# A helical minibinder on the loops of a carbohydrate-binding protein

The surface covered by this binder consisted mostly of loops near the C-terminus of its target, a carbohydrate-binding protein from Lactobacillales. It offered a tryptophan, two leucines and a rim of polar and charged groups. All structures and binding effects described here were predicted, and none was measured.

Target sequence: MPTKLALKQASKKGVDLTWTKNSSKNQVSYYTVYRDGVAIGTSKTASVTDENVSGNTTYQYQISAINSIGESEKTEVLVVEVPVGEPEPEYPEWVINHAYNAGDFVSYKENIYKCIQPHESNEGWAPDLAPTLWELVVE

Starting binder, 65 residues: SFEAMARSIESEAELKALLDYALRMMFYYQKNLGSEEDRRLYNKYYAEALILGDVLAERRRAREQ

The two are predicted to dock like this:
Amino acid sequence: MPTKLALKQASKKGVDLTWTKNSSKNQVSYYTVYRDGVAIGTSKTASVTDENVSGNTTYQYQISAINSIGESEKTEVLVVEVPVGEPEPEYPEWVINHAYNAGDFVSYKENIYKCIQPHESNEGWAPDLAPTLWELVVE
Amino acid sequence: SFEAMARSIESEAELKALLDYALRMMFYYQKNLGSEEDRRLYNKYYAEALILGDVLAERRRAREQ
Repeated sequence: MPTKLALKQASKKGVDLTWTKNSSKNQVSYYTVYRDGVAIGTSKTASVTDENVSGNTTYQYQISAINSIGESEKTEVLVVEVPVGEPEPEYPEWVINHAYNAGDFVSYKENIYKCIQPHESNEGWAPDLAPTLWELVVE
Repeated sequence: SFEAMARSIESEAELKALLDYALRMMFYYQKNLGSEEDRRLYNKYYAEALILGDVLAERRRAREQ
């Protein structure tokens, strides 16, 4: 039986899992990967990536080892919550050399700003440098 | 020159305050372009705001290197 099934990384792009090989098991042919009780693939090493996942979803993983005699017991369940991922920006990123109108919204350095003065942007008039042109949107 | 004066200012807070003032004046005259003097003042503050912005942007780039 493989041991210490652990999460290496989880995102909407994939779930990376690792585990400890059976000590002294030179005859392991491959490992079977289970997601929510269903075999989804195999691996010849003590790691796997499951790319077939969705954001904001919880999965239950288990691993078994296969050798010439048969399949081992499955590991304890590892519960993995895949995050939503980075959301699509509701507002375009602020850019230079762009004609903005009053009421336009942009994202800039983790904040949202609303244009309050029509202007053409440049590097020196970034939203955090020019509160006369841009209103910080709170909450 | 205005550029030389702006580049001599060490305080970023002071530069930002000057930029804020120039932009406020530019915007005020932009809404009141009724005379040659109003257009002249609009153009003056526009140029000052560009220069102040350039200095601030240049300093930001230097910090980020």

The binder's Leu23 and Met26 (helix 2) and Tyr46, Ala49 and Leu50 (helix 3) gathered around target Trp125. Farther along helix 3, Arg60, Arg61 and Glu64 formed salt bridges with target Asp128, Glu123 and Lys109, respectively. Each trial started from the best design so far.

## Trp125 and the Leu129–Thr132 loop

Trial 1 installed D20Q and L50R, giving a far superior binder in the prediction. Asp20 had hydrogen-bonded to target Thr132. Gln20 did too, but also bonded to the backbone of Leu129 and Thr132 and rested against Ala130 and Pro131. Glutamine is longer and can donate hydrogen bonds, which probably suited this loop. Arg50 kept leucine's contact with target Trp125 and added Asn122. Both changes were carried forward, their separate contributions unresolved.

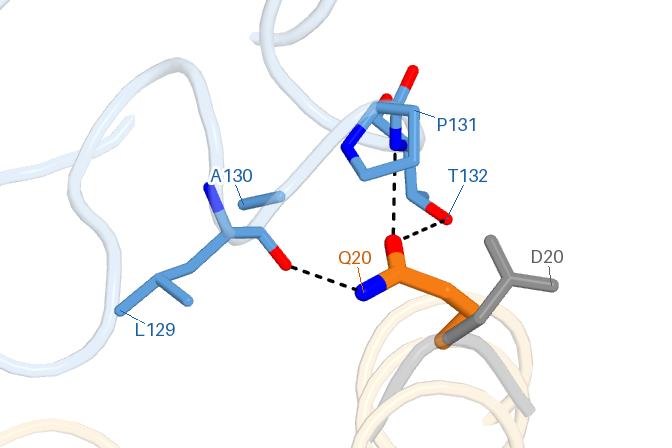
D20Q beside target Leu129 through Thr132, with the old side chain gray, the new one orange and target residues blue. Only one of the repeated predictions is pictured each time, with dashes for its possible hydrogen bonds; the text follows the consensus of the predictions, so the two can differ.

In trial 2, the Y46F and G53E variant ranked far below the best design so far for predicted binding. No reliable bound arrangement emerged. Tyr46 had leaned on target Trp125, while Gly53 had just grazed Gly124 and Trp125. Glutamate may have crowded that close approach, although losing the tyrosine hydroxyl could also have mattered.

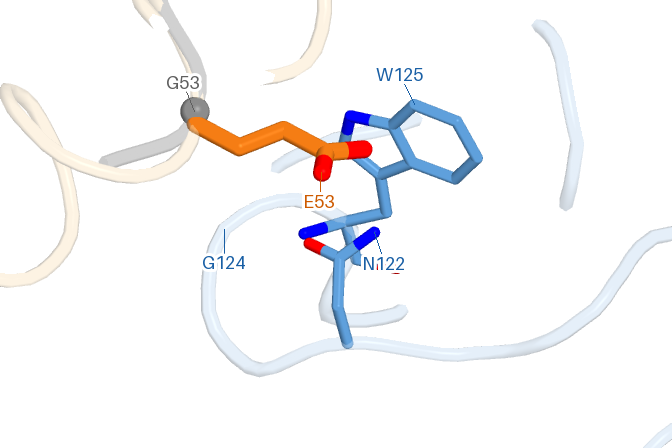
G53E laid onto the earlier pose, near target Asn122, Gly124 and Trp125.

Trial 3 evaluated Q20F with F27Q. This binder was predicted to bind much more weakly. Phe20 touched target Pro131 and Thr132, but its ring could not replace glutamine's hydrogen bonds. Gln27 kept the contact with target Gln117 and lost Leu133. Either loss could have outweighed a new contact between binder Leu23 and target Ala130.

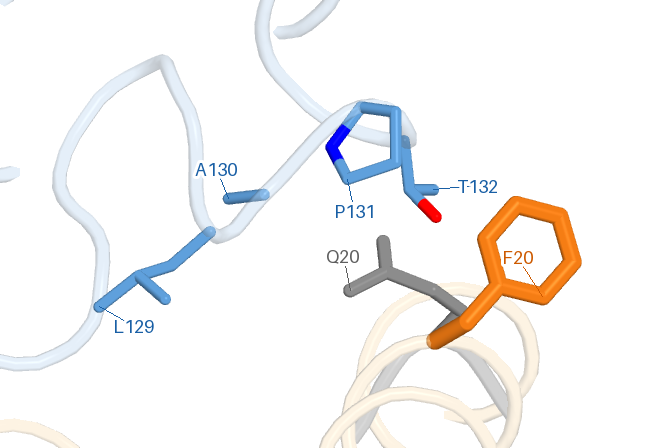
Q20F beside target Leu129, Ala130, Pro131 and Thr132.

With Q20K and G53A in place for trial 4, modelled binding was far weaker, and the binder could not be placed with confidence. Lysine lacks the amide with which Gln20 had engaged the target loop, and even a methyl group at position 53 might have crowded target Trp125.

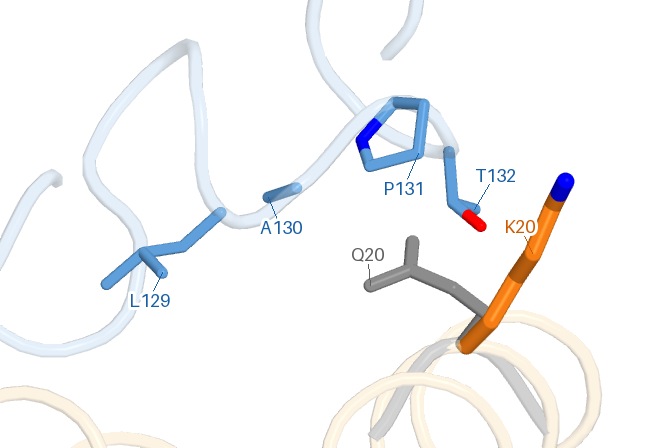
Q20K laid onto the earlier pose, beside target Leu129 through Thr132.

## The charged rim at Lys109, Glu123 and Asp128

Trial 5 introduced K16Q and R60Y, yielding a much poorer predicted binder with no dependable geometry. Lys16 had only brushed target Leu129. Arg60 had lain against that leucine, hydrogen-bonded to Tyr108 and paired with Asp128, despite the nearby positive charge of Lys109. Neutral tyrosine cannot form that salt bridge, a plausible cause of the decline.

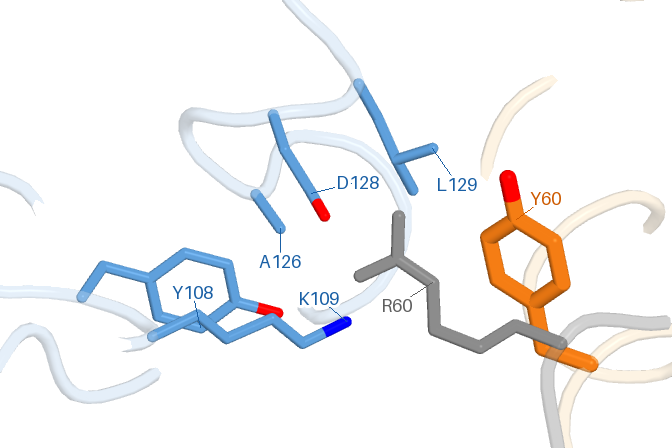
R60Y among target Tyr108, Lys109, Asp128 and Leu129.

Against the best design so far, trial 6's G53T and R60V variant ranked far lower for computed binding. The binder settled differently: Thr53 hydrogen-bonded to the target's Gln60, outside the original site, and binder Val60 found no lasting partner. Added bulk at 53, the loss of arginine's contacts, or both may have displaced it.

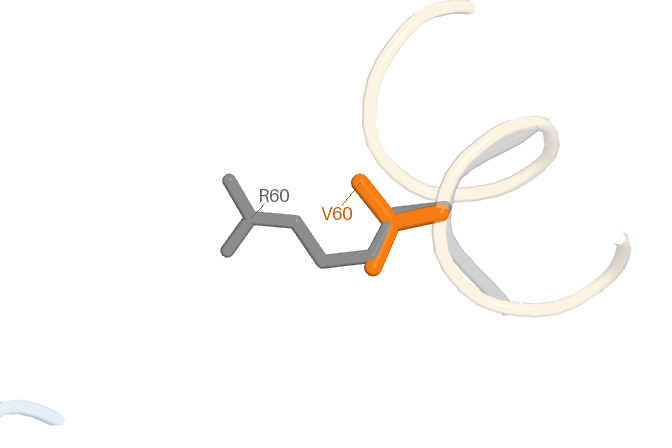
R60V, with the old binder laid onto the new pose and no target residue near enough to draw.

Trial 7 tested K31R and A57M. Binding was predicted to weaken greatly, and the structure of the complex was uncertain. Lys31 had made no consistent target contact, whereas Ala57 had sat against target Glu123. Methionine may have been too large for that spot, though the pairing left this unproven.

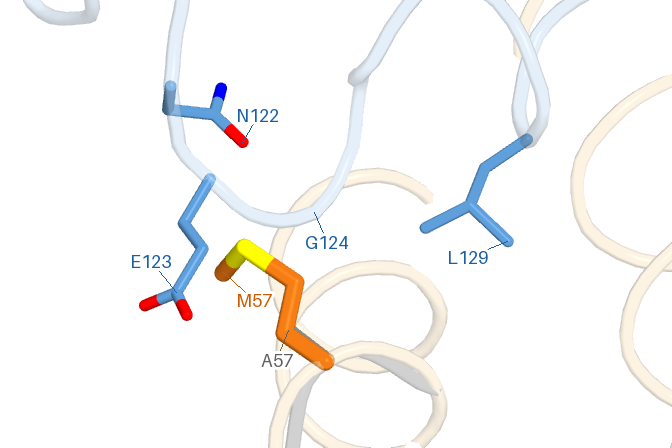
A57M laid onto the earlier pose, near target Asn122, Glu123, Gly124 and Leu129.

With K16Y and R60M in trial 8, expected binding was far weaker, and no trustworthy placement emerged. Methionine resembles arginine's nonpolar stem but lacks the charged tip that had engaged target Tyr108 and Asp128. Tyr16 also brought a bulky ring where lysine had scarcely reached target Leu129.

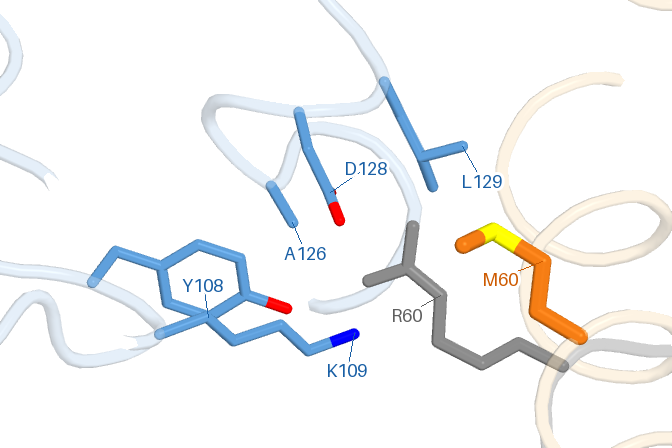
R60M near target Tyr108, Lys109, Asp128 and Leu129.

Trial 9 combined K31L with R60M and produced an inferior binder in the model. Position 31 still had no steady partner. Met60 retained the packing against target Leu129 but lost the bonds to Tyr108 and Asp128, and binder Glu64 lost its salt bridge to target Lys109. Nonpolar contact alone therefore seemed insufficient here. The decline was smaller than in trial 8, suggesting that the accompanying changes mattered too.

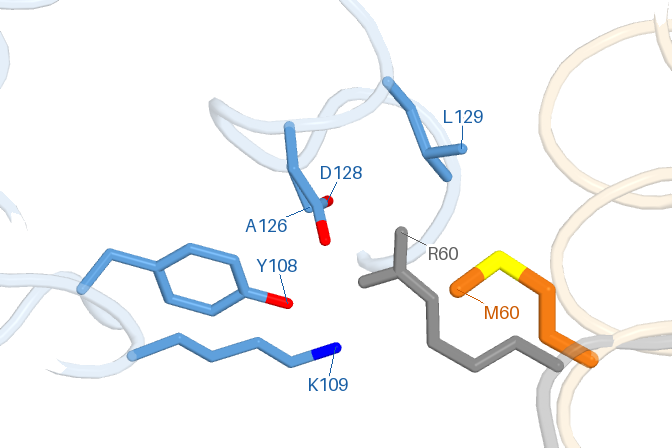
R60M with target Tyr108, Lys109, Ala126, Asp128 and Leu129.

## The side chains surrounding Trp125

In trial 10, the L23A and Y46R variant ranked far lower for predicted binding, and its position on the target was unresolved. Leu23 had spanned target Trp125, Thr132 and Leu133, and Tyr46 had also touched Trp125. Shortening one and replacing the other's ring with a charged chain probably disrupted the nonpolar enclosure around the tryptophan.

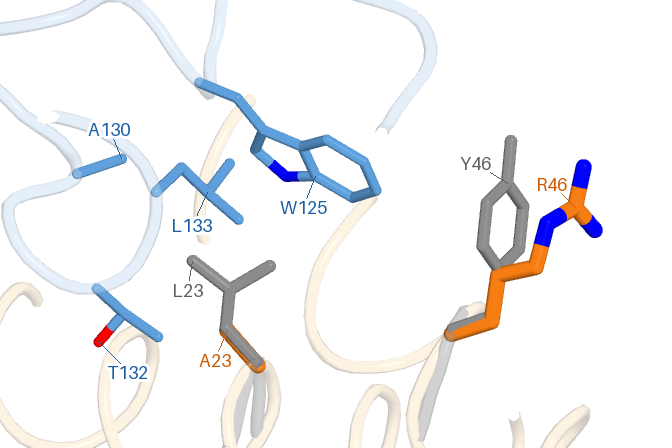
L23A and Y46R laid onto the earlier pose, near target Trp125, Thr132 and Leu133.

Trial 11 evaluated R50M and G53H. This binder was computed to bind much more weakly and had no reliable bound structure. Methionine might have preserved some of Arg50's packing against target Asn122 and Trp125, but histidine needs far more room than glycine. Every replacement of Gly53 had accompanied a large decline, suggesting tight space, although none was tested alone.

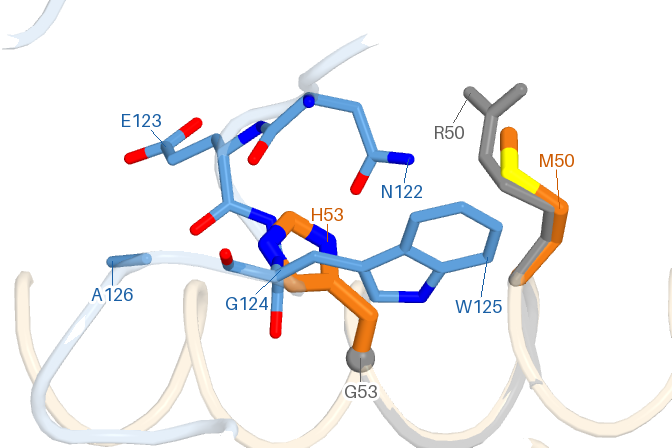
G53H and R50M laid onto the earlier pose, beside target Asn122 through Ala126.

With A13K and R50I in place for trial 12, predicted binding was about the same as for the best design so far. Neither residue at 13 steadily touched the target. Ile50 kept the contact with target Trp125 and gave up Asn122, so hydrocarbon against the tryptophan seemed more important than charge. The changes were not kept.

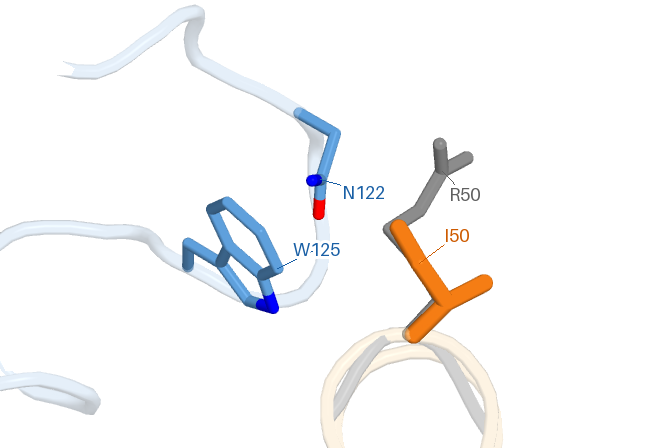
R50I beside target Asn122 and Trp125.

Trial 13 installed L23N and E64G, making a far inferior predicted binder whose placement was uncertain. Asparagine put a polar amide where leucine had met target Trp125 and Leu133. Glycine removed the carboxylate that had paired with target Lys109, and it also tends to loosen helices. Either change could have contributed.

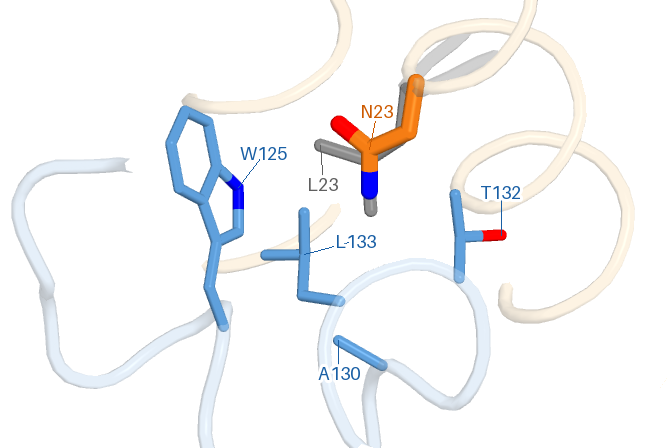
L23N laid onto the earlier pose, near target Trp125, Thr132 and Leu133.

## The Gln117–Pro118 edge

Trial 14's F27M and A49L variant ranked far below the best design so far for modelled binding, and its contacts could not be established. Phe27 had lain against target Gln117 and Leu133. Ala49 had both touched target Trp125 and hydrogen-bonded to it through the binder's backbone, a close approach that the larger leucine may have prevented.

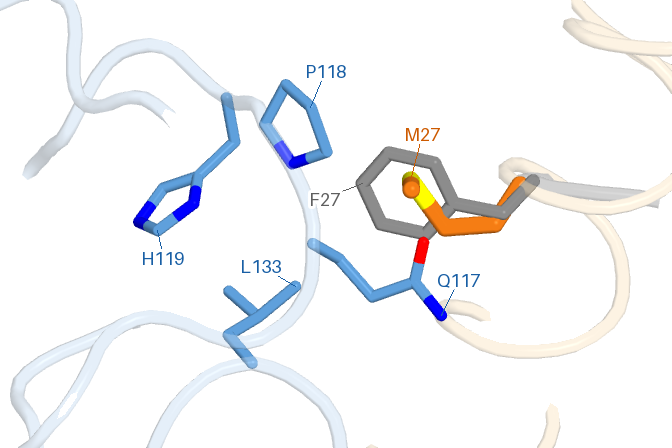
F27M laid onto the earlier pose, near target Gln117, Pro118, His119 and Leu133.

Trial 15 tested K16R with F27L. This binder was predicted to bind more strongly. Where Lys16 had merely skimmed target Leu129, Arg16 hydrogen-bonded to the backbone of Asp128. Leu27 still met target Gln117 but no longer Leu133, and binder Gln20 lost its contact with target Ala130. Arginine's reach and multiple donors may have offset those losses, or leucine may itself have fitted better. Both changes were carried forward.

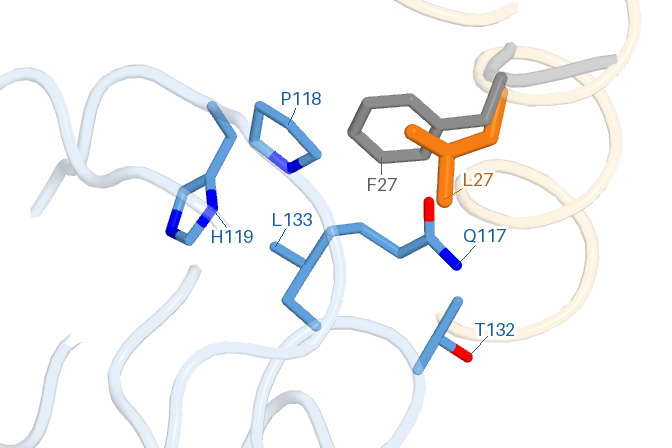
F27L beside target Gln117, Pro118, His119 and Leu133.

With F2Y and Q30R added in trial 16, computed binding was stronger than for the best design so far, and both were kept. Position 2, in helix 1, had no steady target contact before or after. Gln30 had hardly reached target Pro118, whereas Arg30 hydrogen-bonded to its backbone. A longer donor meeting that carbonyl was a plausible explanation, though an indirect effect of Tyr2 remained possible.

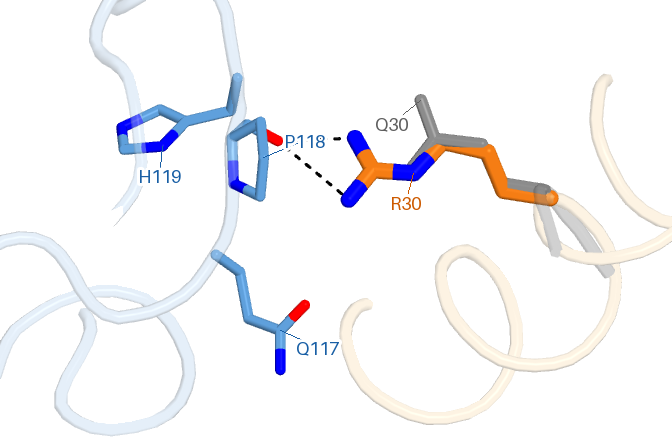
Q30R beside target Gln117, Pro118 and His119.

Trial 17 introduced L27F and R30E, giving a poorer binder in the prediction. Phe27 regained target Leu133 and binder Gln20 regained target Ala130, but Glu30 made no lasting contact. A carboxylate cannot donate a hydrogen bond to the carbonyl of target Pro118, and the recovered packing apparently did not compensate.

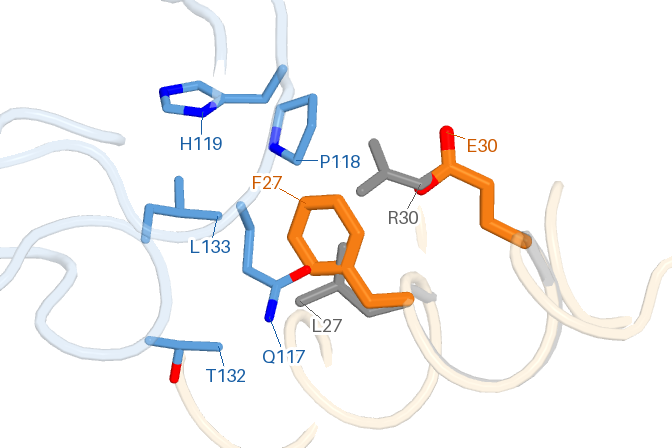
L27F and R30E near target Gln117, Pro118, His119 and Leu133.

## Asp128, Thr132 and their neighbours

In trial 18, the L27Y and R60H variant ranked far lower for expected binding, with no convincing bound arrangement. Histidine is shorter than arginine and mostly neutral, so it probably could not maintain the links to target Tyr108 and Asp128. Tyrosine's larger, hydroxyl-bearing side chain may also have fitted poorly where Leu27 had met target Gln117.

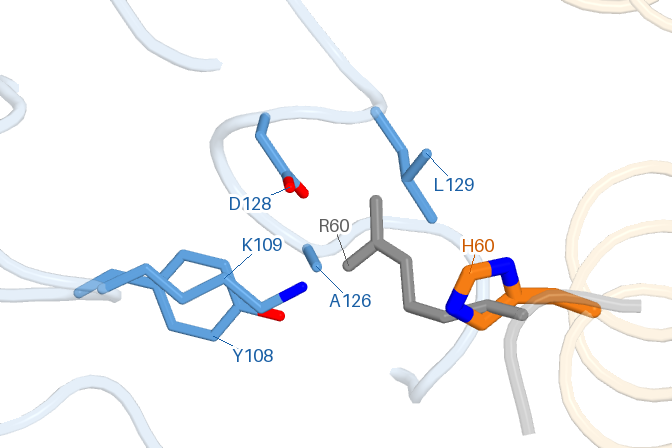
R60H among target Tyr108, Lys109, Asp128 and Leu129.

Trial 19 evaluated Q20D and R50G. This binder was predicted to bind much more weakly. Asp20 kept a hydrogen bond to target Thr132 but lost the backbone bonds and the Pro131 contact. Gly50 lost target Asn122 and only grazed Trp125. Binder Met26 also lost Trp125, while binder Leu56 gained target Leu129. Poorer hydrogen bonding to the loop and a less enclosed tryptophan could both explain the result.

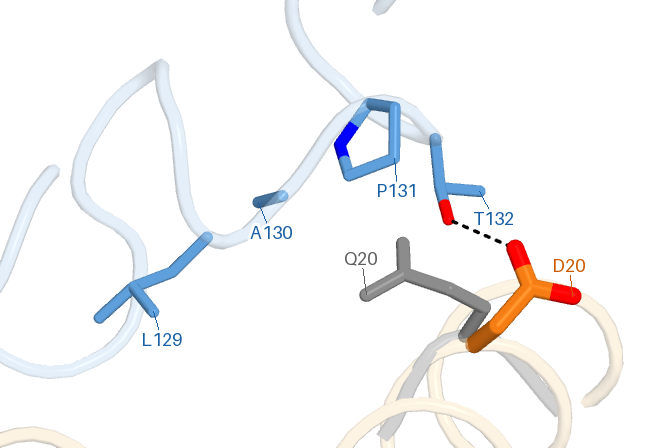
Q20D beside target Leu129, Ala130, Pro131 and Thr132.

## The interface as a whole

The best design overall came from trial 16 and carried F2Y, K16R, D20Q, F27L, Q30R and L50R. It ranked far above the starting binder for predicted binding, and its interface was modelled with confidence.

Final sequence: SYEAMARSIESEAELRALLQYALRMMLYYRKNLGSEEDRRLYNKYYAEARILGDVLAERRRAREQ

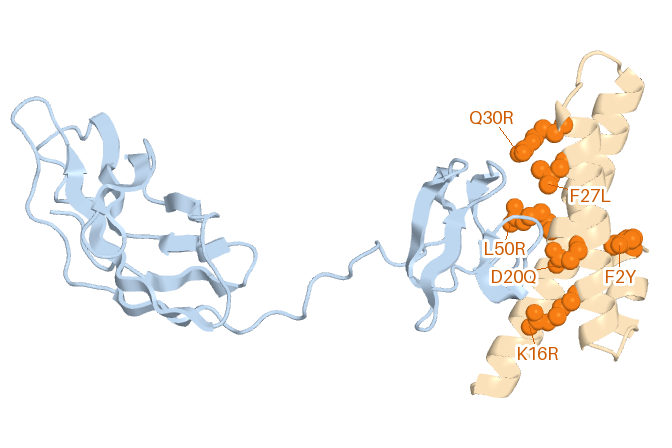
The final complex, with the target pale blue, the binder pale orange and side chains that differ from the start as orange spheres.

Because changes came in pairs, preferences at single positions remained inferences. The predictions favored a snug enclosure of target Trp125 by binder Leu23, Met26, Tyr46 and Ala49, completed by a substantial side chain at 50, where arginine and isoleucine served about equally. Around it, they favored long hydrogen-bond donors reaching the target's backbone: Arg16 to Asp128, Gln20 to Leu129 and Thr132, and Arg30 to Pro118. Leucine at 27 sufficed against target Gln117. On the charged rim, they favored Arg60 against target Tyr108, Asp128 and Leu129, with the salt bridges of binder Arg61 and Glu64 retained alongside.

The predictions disfavored variants that enlarged the binder's Ala49, Gly53 or Ala57, made Leu23 small or polar, replaced Gln20, Tyr46 or Arg60, removed the side chain at 50, or put a negative charge at 30.